# Mutating a nanobody against a Methanosphaera DUF4268 protein

The target is a DUF4268 domain-containing protein from Methanosphaera.

Target sequence: MKLSNVKKSLAHLSLKINTQKKHILTQIWIKNNNELFEYLFTNKETIEEELGFELFWRNKENNKSSTIGIRRNIDSIKKDNWDEYIKWHIDMGEKFNKVFTPIIKEFENEHC

Starting nanobody, numbered sequentially along the chain: QVQLVESGGGLVQAGGSLRLSCAASGYTSGIYLVGWFRQAPGKEREGVAAMLTGSGSTLYADSVKGRFTISRDKGKNTVYLQMDSLKPEDTATYYCAAIEVLSGGRLKHHWGQGTQVTVSS

Folding the sequences together gives this model.
């Protein structure tokens, strides 16, 4: 799933499942751009208010990438709950796209 | 449109191995998940193994964890299911599937025709 009209090299949506840790995950993945991460972080309260929930904010010092997202714990992977995981990822992806895309576009315009 | 063609099914003794292949064509950017489902006679279709197309994250039914491995070639045109340590309970028709997200968040399931896997004792 892609952020609408945002350069893929700048940031993208990442949808993950981790069966070992029993969670599903929706995140914005930022490739090697601390300035974008900090720009988004200054908007943290607005972003979280518009989404209606808190996010994790990870700016990894020893990596070239940063992530902003939400995890959902899953109680069972054995059952036919795969449609539920899919619906959650779709719903979260659309919410992230709506909230993050305008702000990332502001950043792009200020750095052109 | 999305077309999925399975191959590699057959008859195998318990403890044996099979590798299923799914040749895919007509993928769109809206394909969210590719994977394998199975259905035994008299039972509901169940998920076996799947891979998210974006992240490559994998998902397995508990009944197959550690025995089955989903993978995909570098061109992403073929999805594989390596099935090891097969049990009679794995006997089913195996379907390749792709799940597409359409406008408005509606899901469209694309199915292959299925390939039979029979595990004898």
């Amino acid at each position: 799933m892609k952020l609408s009209n945002v350069k893929k090299s700048l940031a993208h949506l990442s949808l993950k499942i981790n069966t070992q840790k029993k969670h599903i995950l929706t995140q914005i993945w930022i490739k090697n751009n601390n300035e974008l991460f900090e720009y988004l972080f200054t908007n943290k309260e607005t972003i979280e208010e518009e989404l209606g929930f808190e996010l994790f904010w990870r700016n990894k010092e020893n990596n070239k990438s940063s992530t902003i997202g939400i995890r959902r714990n899953i109680d069972s992977i054995k059952k036919d709950n795969w449609d539920e995981y899919i619906k959650w990822h779709i719903d979260m992806g659309e919410k992230f796209n709506k909230v993050f895309t305008p702000i990332i576009k502001e950043f792009e315009n200020e750095h052109c | 449109q999305v077309q999925l063609v399975e191959s590699g099914g057959g008859l195998v003794q318990a403890g044996g191995s099979l590798r299923l292949s799914c040749a895919a064509s007509g993928y769109t950017s809206g394909i969210y998940l590719v994977g394998w489902f199975r259905q035994a006679p008299g039972k509901e279709r169940e998920g076996v193994a799947a891979m998210l197309t974006g992240s490559g994250s994998t998902l397995y039914a508990d009944s197959v964890k550690g025995r089955f491995t989903i993978s995909r070639d570098k061109g992403k045109n073929t999805v594989y299911l390596q099935m090891d340590s097969l049990k009679p309970e794995d006997t089913a028709t195996y379907y390749c599937a792709a799940i597409e997200v359409l406008s408005g968040g509606r899901l469209k399931h694309h199915w292959g025709q299925g390939t039979q896997v029979t595990v004898s004792s």

All structures and binding effects described here come from a structure prediction model, not from experiments.

## Round 1: V101K

The starting nanobody, our first incumbent, has no reliable placement on the target, so its CDR3 residue V101 has no assignable contacts. Changing this valine to lysine is disfavored by the calculation. The variant also lacks a dependable pose, leaving no contacts to explain the result.

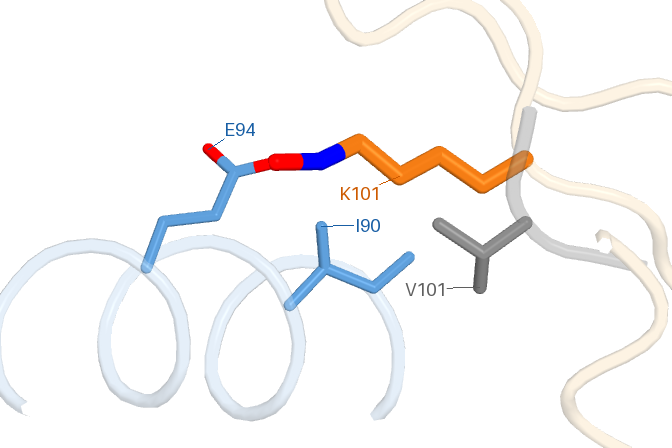
V101K near target I90 and E94, with the old side chain gray, the new one orange and target residues blue. Each close-up shows one of several predicted models, with close polar atoms joined by dashes; only those that persist from model to model count as bonds in the text.

## Round 2: S29P

Proline, which restricts the backbone, replaces S29 in CDR1, a residue with no established partner. Predicted binding is essentially unchanged. The placement remains uncertain, and serine stays.

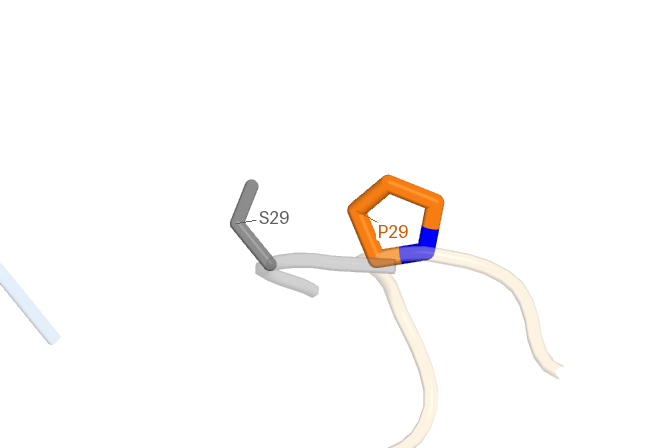
S29P, with no target residue near enough to draw.

## Round 3: A50Q and S57V

Two small CDR2 residues without defined contacts change together, A50 to a longer, polar glutamine and S57 to a hydrophobic valine. The pair is predicted to diminish binding and is dropped. No clear pose emerges, and neither mutation can be blamed individually.

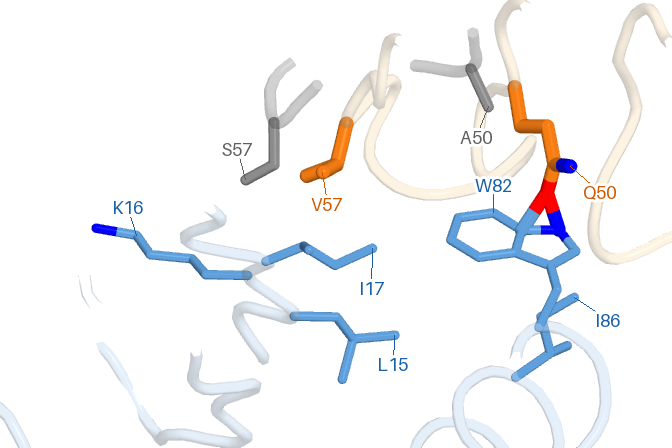
A50Q and S57V with target L15, K16, I17, W82 and I86.

## Round 4: S55V and L59F

Again in CDR2, where contacts are still undefined, S55 becomes valine and L59 becomes phenylalanine. The calculation disfavors the combination. The added hydrophobic bulk does not settle the pose, and the starting design remains the incumbent.

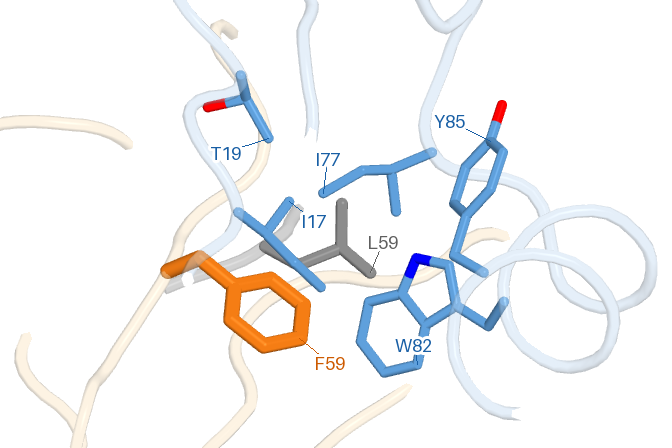
L59F with target I17, T19, I77, W82 and Y85.

## Round 5: A50I and S57D

A50 and S57, still without known partners, now become isoleucine and aspartate. This pair is predicted to boost binding and becomes the incumbent.

A credible pose appears. Binder I50 rests against W82 on a target helix, while D57 forms a salt bridge with target K16 and a hydrogen bond to the backbone of I17 on a strand. Round 3 has the opposite pattern, polar at 50 and hydrophobic at 57. Matching each side chain to its surroundings probably matters, although neither mutation is tested alone.

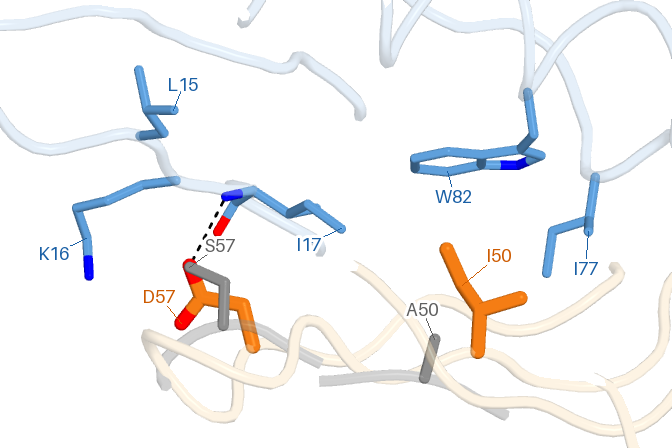
A50I and S57D with target L15, K16, I17, I77 and W82.

## Round 6: L59I

Binder L59 lies against target I17, T19 and W82. Its isomer isoleucine is disfavored by the calculation, so leucine stays. The pose becomes uncertain again, suggesting that branching nearer the backbone fits poorly even when hydrophobicity is preserved.

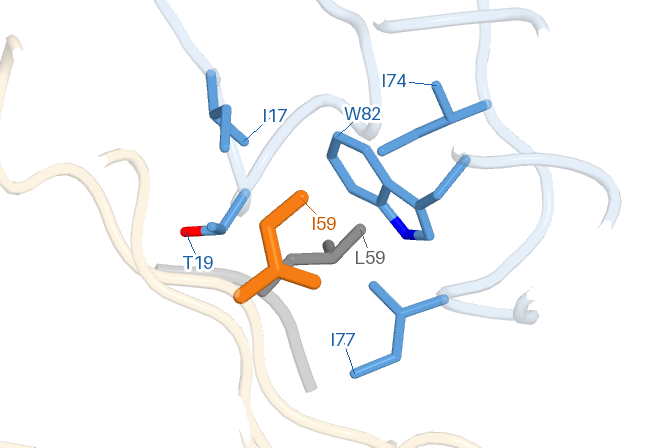
L59I with target I17, T19, I74, I77 and W82.

## Round 7: V101F and L107R

In CDR3, V101 touches target I90, and L107 touches D83 and I86. Changing them to phenylalanine and arginine is predicted to boost binding greatly, and both carry forward.

The pose shifts. F101 reaches target M1, L15, H89 and I90, while R107 makes a salt bridge with D83 and lies along I86 and I90. Binder Y32 also gains contact with target L15. The new ring plausibly covers a largely hydrophobic patch better than valine, and arginine can answer an acidic residue while its aliphatic stem keeps nonpolar contact. This round cannot divide the credit.

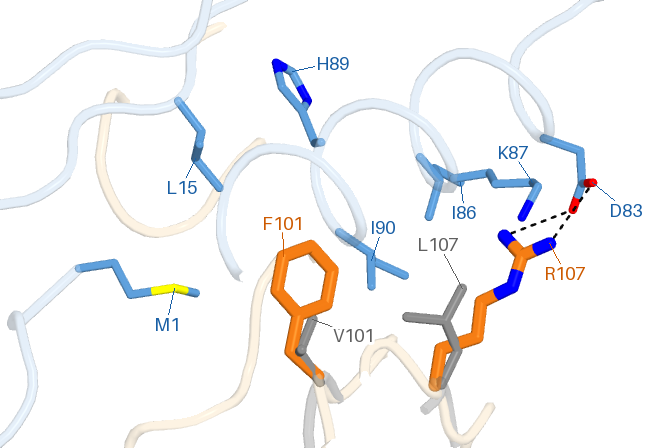
V101F and L107R with target M1, L15, D83, I86, H89 and I90, the old binder superimposed on the new pose.

## Round 8: F101R

Arginine replaces F101, the ring contacting target M1, L15, H89 and I90. The calculation strongly disfavors it, and the incumbent stands. The nanobody loses its defined placement, probably because a charge is costly to bury on this patch. That reading also fits lysine in round 1.

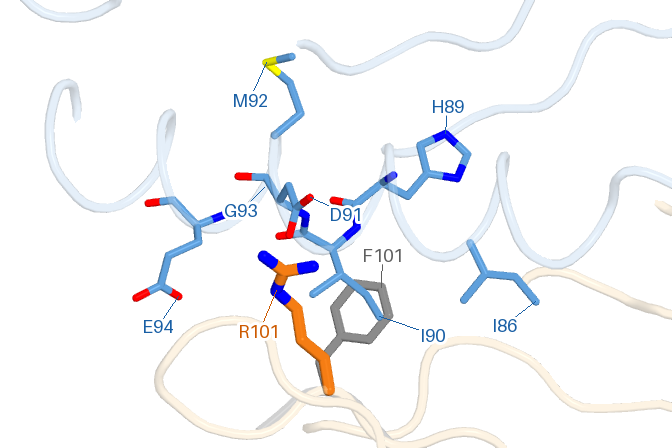
F101R overlaid on the earlier pose, with target residues including I86, H89, I90 and E94.

## Round 9: Y32K and L52F

Y32 in CDR1 touches target L15, I86 and H89 and hydrogen-bonds to that histidine, while L52 in CDR2 sits against K16 and I17. Substituting lysine and phenylalanine, respectively, is predicted to diminish binding sharply, so neither is kept. No trustworthy pose remains. The cause could be the lost tyrosine, crowding at 52, or both.

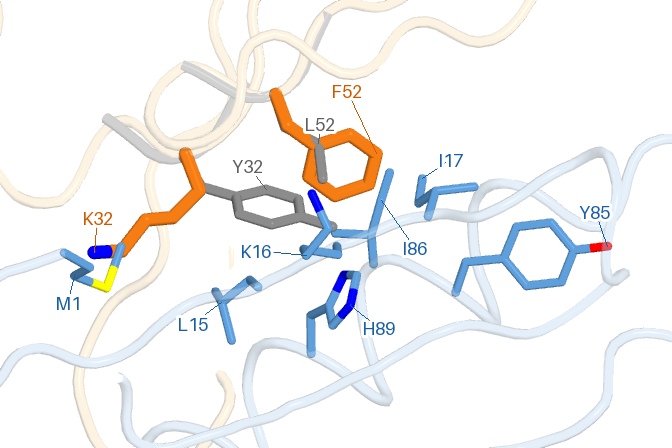
Y32K and L52F overlaid on the earlier pose, with target residues including L15, K16, I17, I86 and H89.

## Round 10: L33F

L33 in CDR1 leans on target I86. Phenylalanine here is strongly disfavored by the calculation and is discarded. The pose is no longer reliable. Since both side chains are hydrophobic, the likely difficulty is fitting a larger, rigid ring into leucine's space.

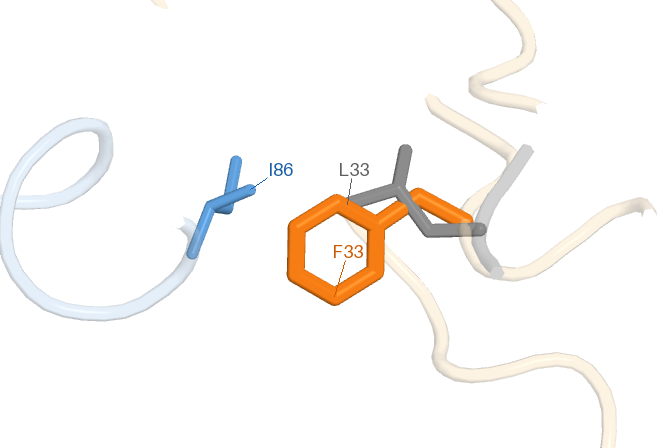
L33F beside target I86.

## Round 11: S55Y

S55 in CDR2 only grazes target L15 and K16. A tyrosine in its place is predicted to boost binding, giving a new incumbent.

Y55 hydrogen-bonds to target H12 and lies over S14 and K16. Elsewhere, the backbone of binder G104 gains a hydrogen bond to target E94, while R107 loses contact with I90. Tyrosine seems to suit this strand by combining reach, a flat surface and a polar tip. The valine of round 4 offers none of these, although it comes with a second mutation in a different background.

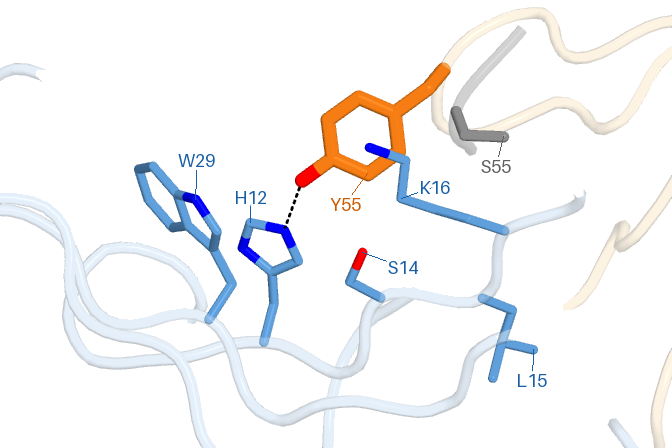
S55Y with target H12, S14, L15, K16 and W29.

## Round 12: Y32L

Binder Y32, which contacts target L15, I86 and H89, now changes alone, to leucine. Predicted binding falls steeply, and tyrosine is retained. The variant cannot be placed with confidence. Hydrophobicity alone apparently cannot replace the ring, its hydrogen bond to H89, or both, consistent with round 9.

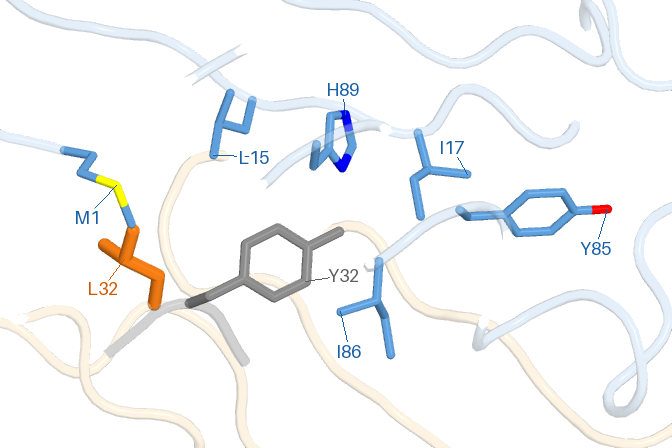
Y32L overlaid on the earlier pose, with target residues including L15, I86 and H89.

## Round 13: L102K

L102 in CDR3 makes only glancing contact with target E94. Mutation to lysine is disfavored by the calculation and is not adopted.

K102 finds no stable partner despite the nearby acid. The hydrogen bond from binder G104 to E94 disappears, as does a contact the incumbent's F101 makes with target I86. Binder I99 and R107 gain contacts with I86 and I90, respectively, but this rearrangement of the loop's interactions seems to cost more than it returns.

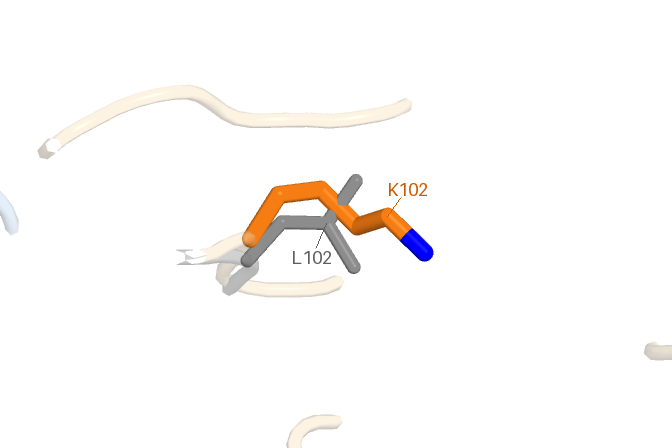
L102K, with no target residue close enough to show.

## Round 14: T58A and F101V

T58 in CDR2, which just brushes target T19, becomes alanine. F101, spanning target M1, L15, I86, H89 and I90, reverts to valine. Together they are predicted to diminish binding, and the incumbent holds.

A58 still skims T19, but V101 reaches only M1 and I90. Binder Y55 loses H12 and S14, while D57 rearranges its hydrogen bonding to target I17 and adds bonds to T19. The missing ring is the likeliest cause, in line with round 7, though T58A may contribute.

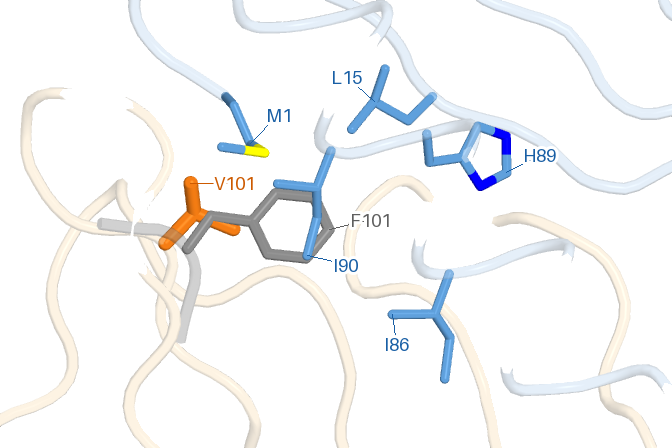
F101V with target M1, L15, I86, H89 and I90.

## Round 15: D57R

Binder D57 now rests against target K16 and I17 and hydrogen-bonds to the I17 backbone. Reversing its charge with arginine is heavily disfavored by the calculation, so aspartate stays. A defined pose is lost, plausibly because the long, positive side chain repels K16 and cannot reproduce the backbone bond.

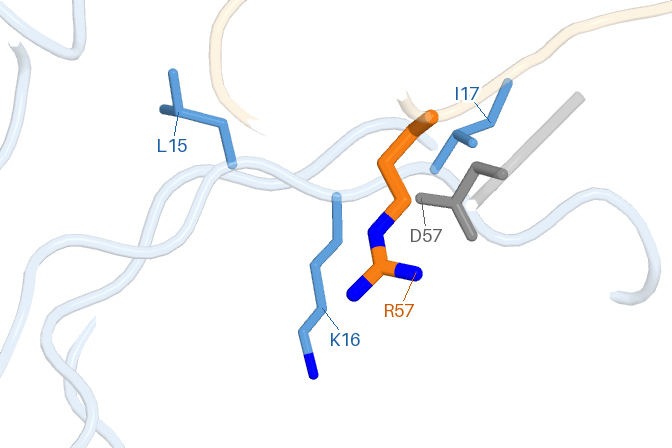
D57R with target L15, K16 and I17.

## Round 16: I31W and F101I

I31 in CDR1, in marginal contact with target M1, becomes tryptophan, and isoleucine replaces F101 on the patch around target L15 and I90. The pair is predicted to diminish binding substantially and is set aside.

W31 makes no lasting contact, and I101, like valine, keeps only M1 and I90. Binder G104 loses its bond to E94, and R107 trades I86 for I90. A branched aliphatic residue again appears unable to cover the ring's footprint, but tryptophan may share the blame.

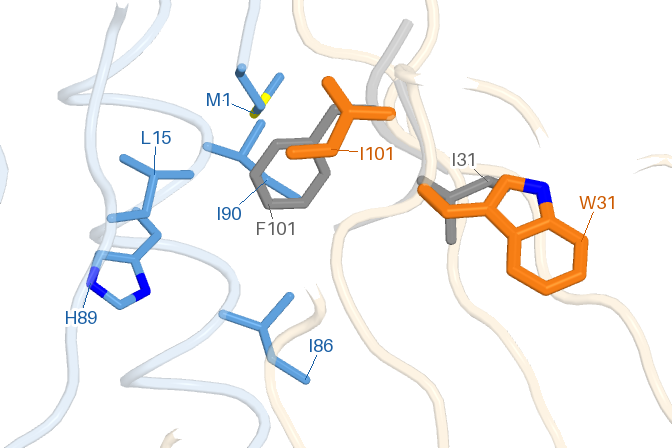
I31W and F101I with target M1, L15, I86, H89 and I90.

## The final design

The best design carries A50I, S55Y, S57D, V101F and L107R. The calculation favors it strongly over the start and models its interface with confidence.

Final sequence: QVQLVESGGGLVQAGGSLRLSCAASGYTSGIYLVGWFRQAPGKEREGVAIMLTGYGDTLYADSVKGRFTISRDKGKNTVYLQMDSLKPEDTATYYCAAIEFLSGGRRKHHWGQGTQVTVSS

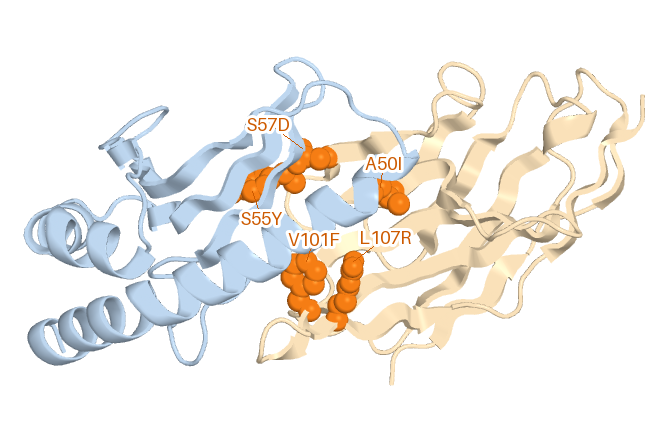
The final complex, with the target pale blue, the binder pale orange and side chains that differ from the start as orange spheres.

## What this target wants from a binder

The predictions favor aromatic residues at binder positions 32 and 101, covering target L15, I86 and H89, with Y32 adding a hydrogen bond. They favor aliphatic side chains nearby: L33 against target I86, I50 and L59 against W82, and L52 against K16 and I17.

Polar contacts complete the modelled interface. Along the target strand, binder Y55 bonds to H12 and D57 to the I17 backbone beside K16. On the helical surface, binder R107 pairs with D83, framework E46 pairs with K79, and the G104 and G105 backbones bond to E94. Positions 50, 52 and 107 are varied only in pairs, and 46, 104 and 105 not at all, so their preferences are less certain.

The calculation disfavors positive charge at 57, 101 and 102, loss of the ring at 32 or 101, a bulky ring at 33, and altered branching at 59.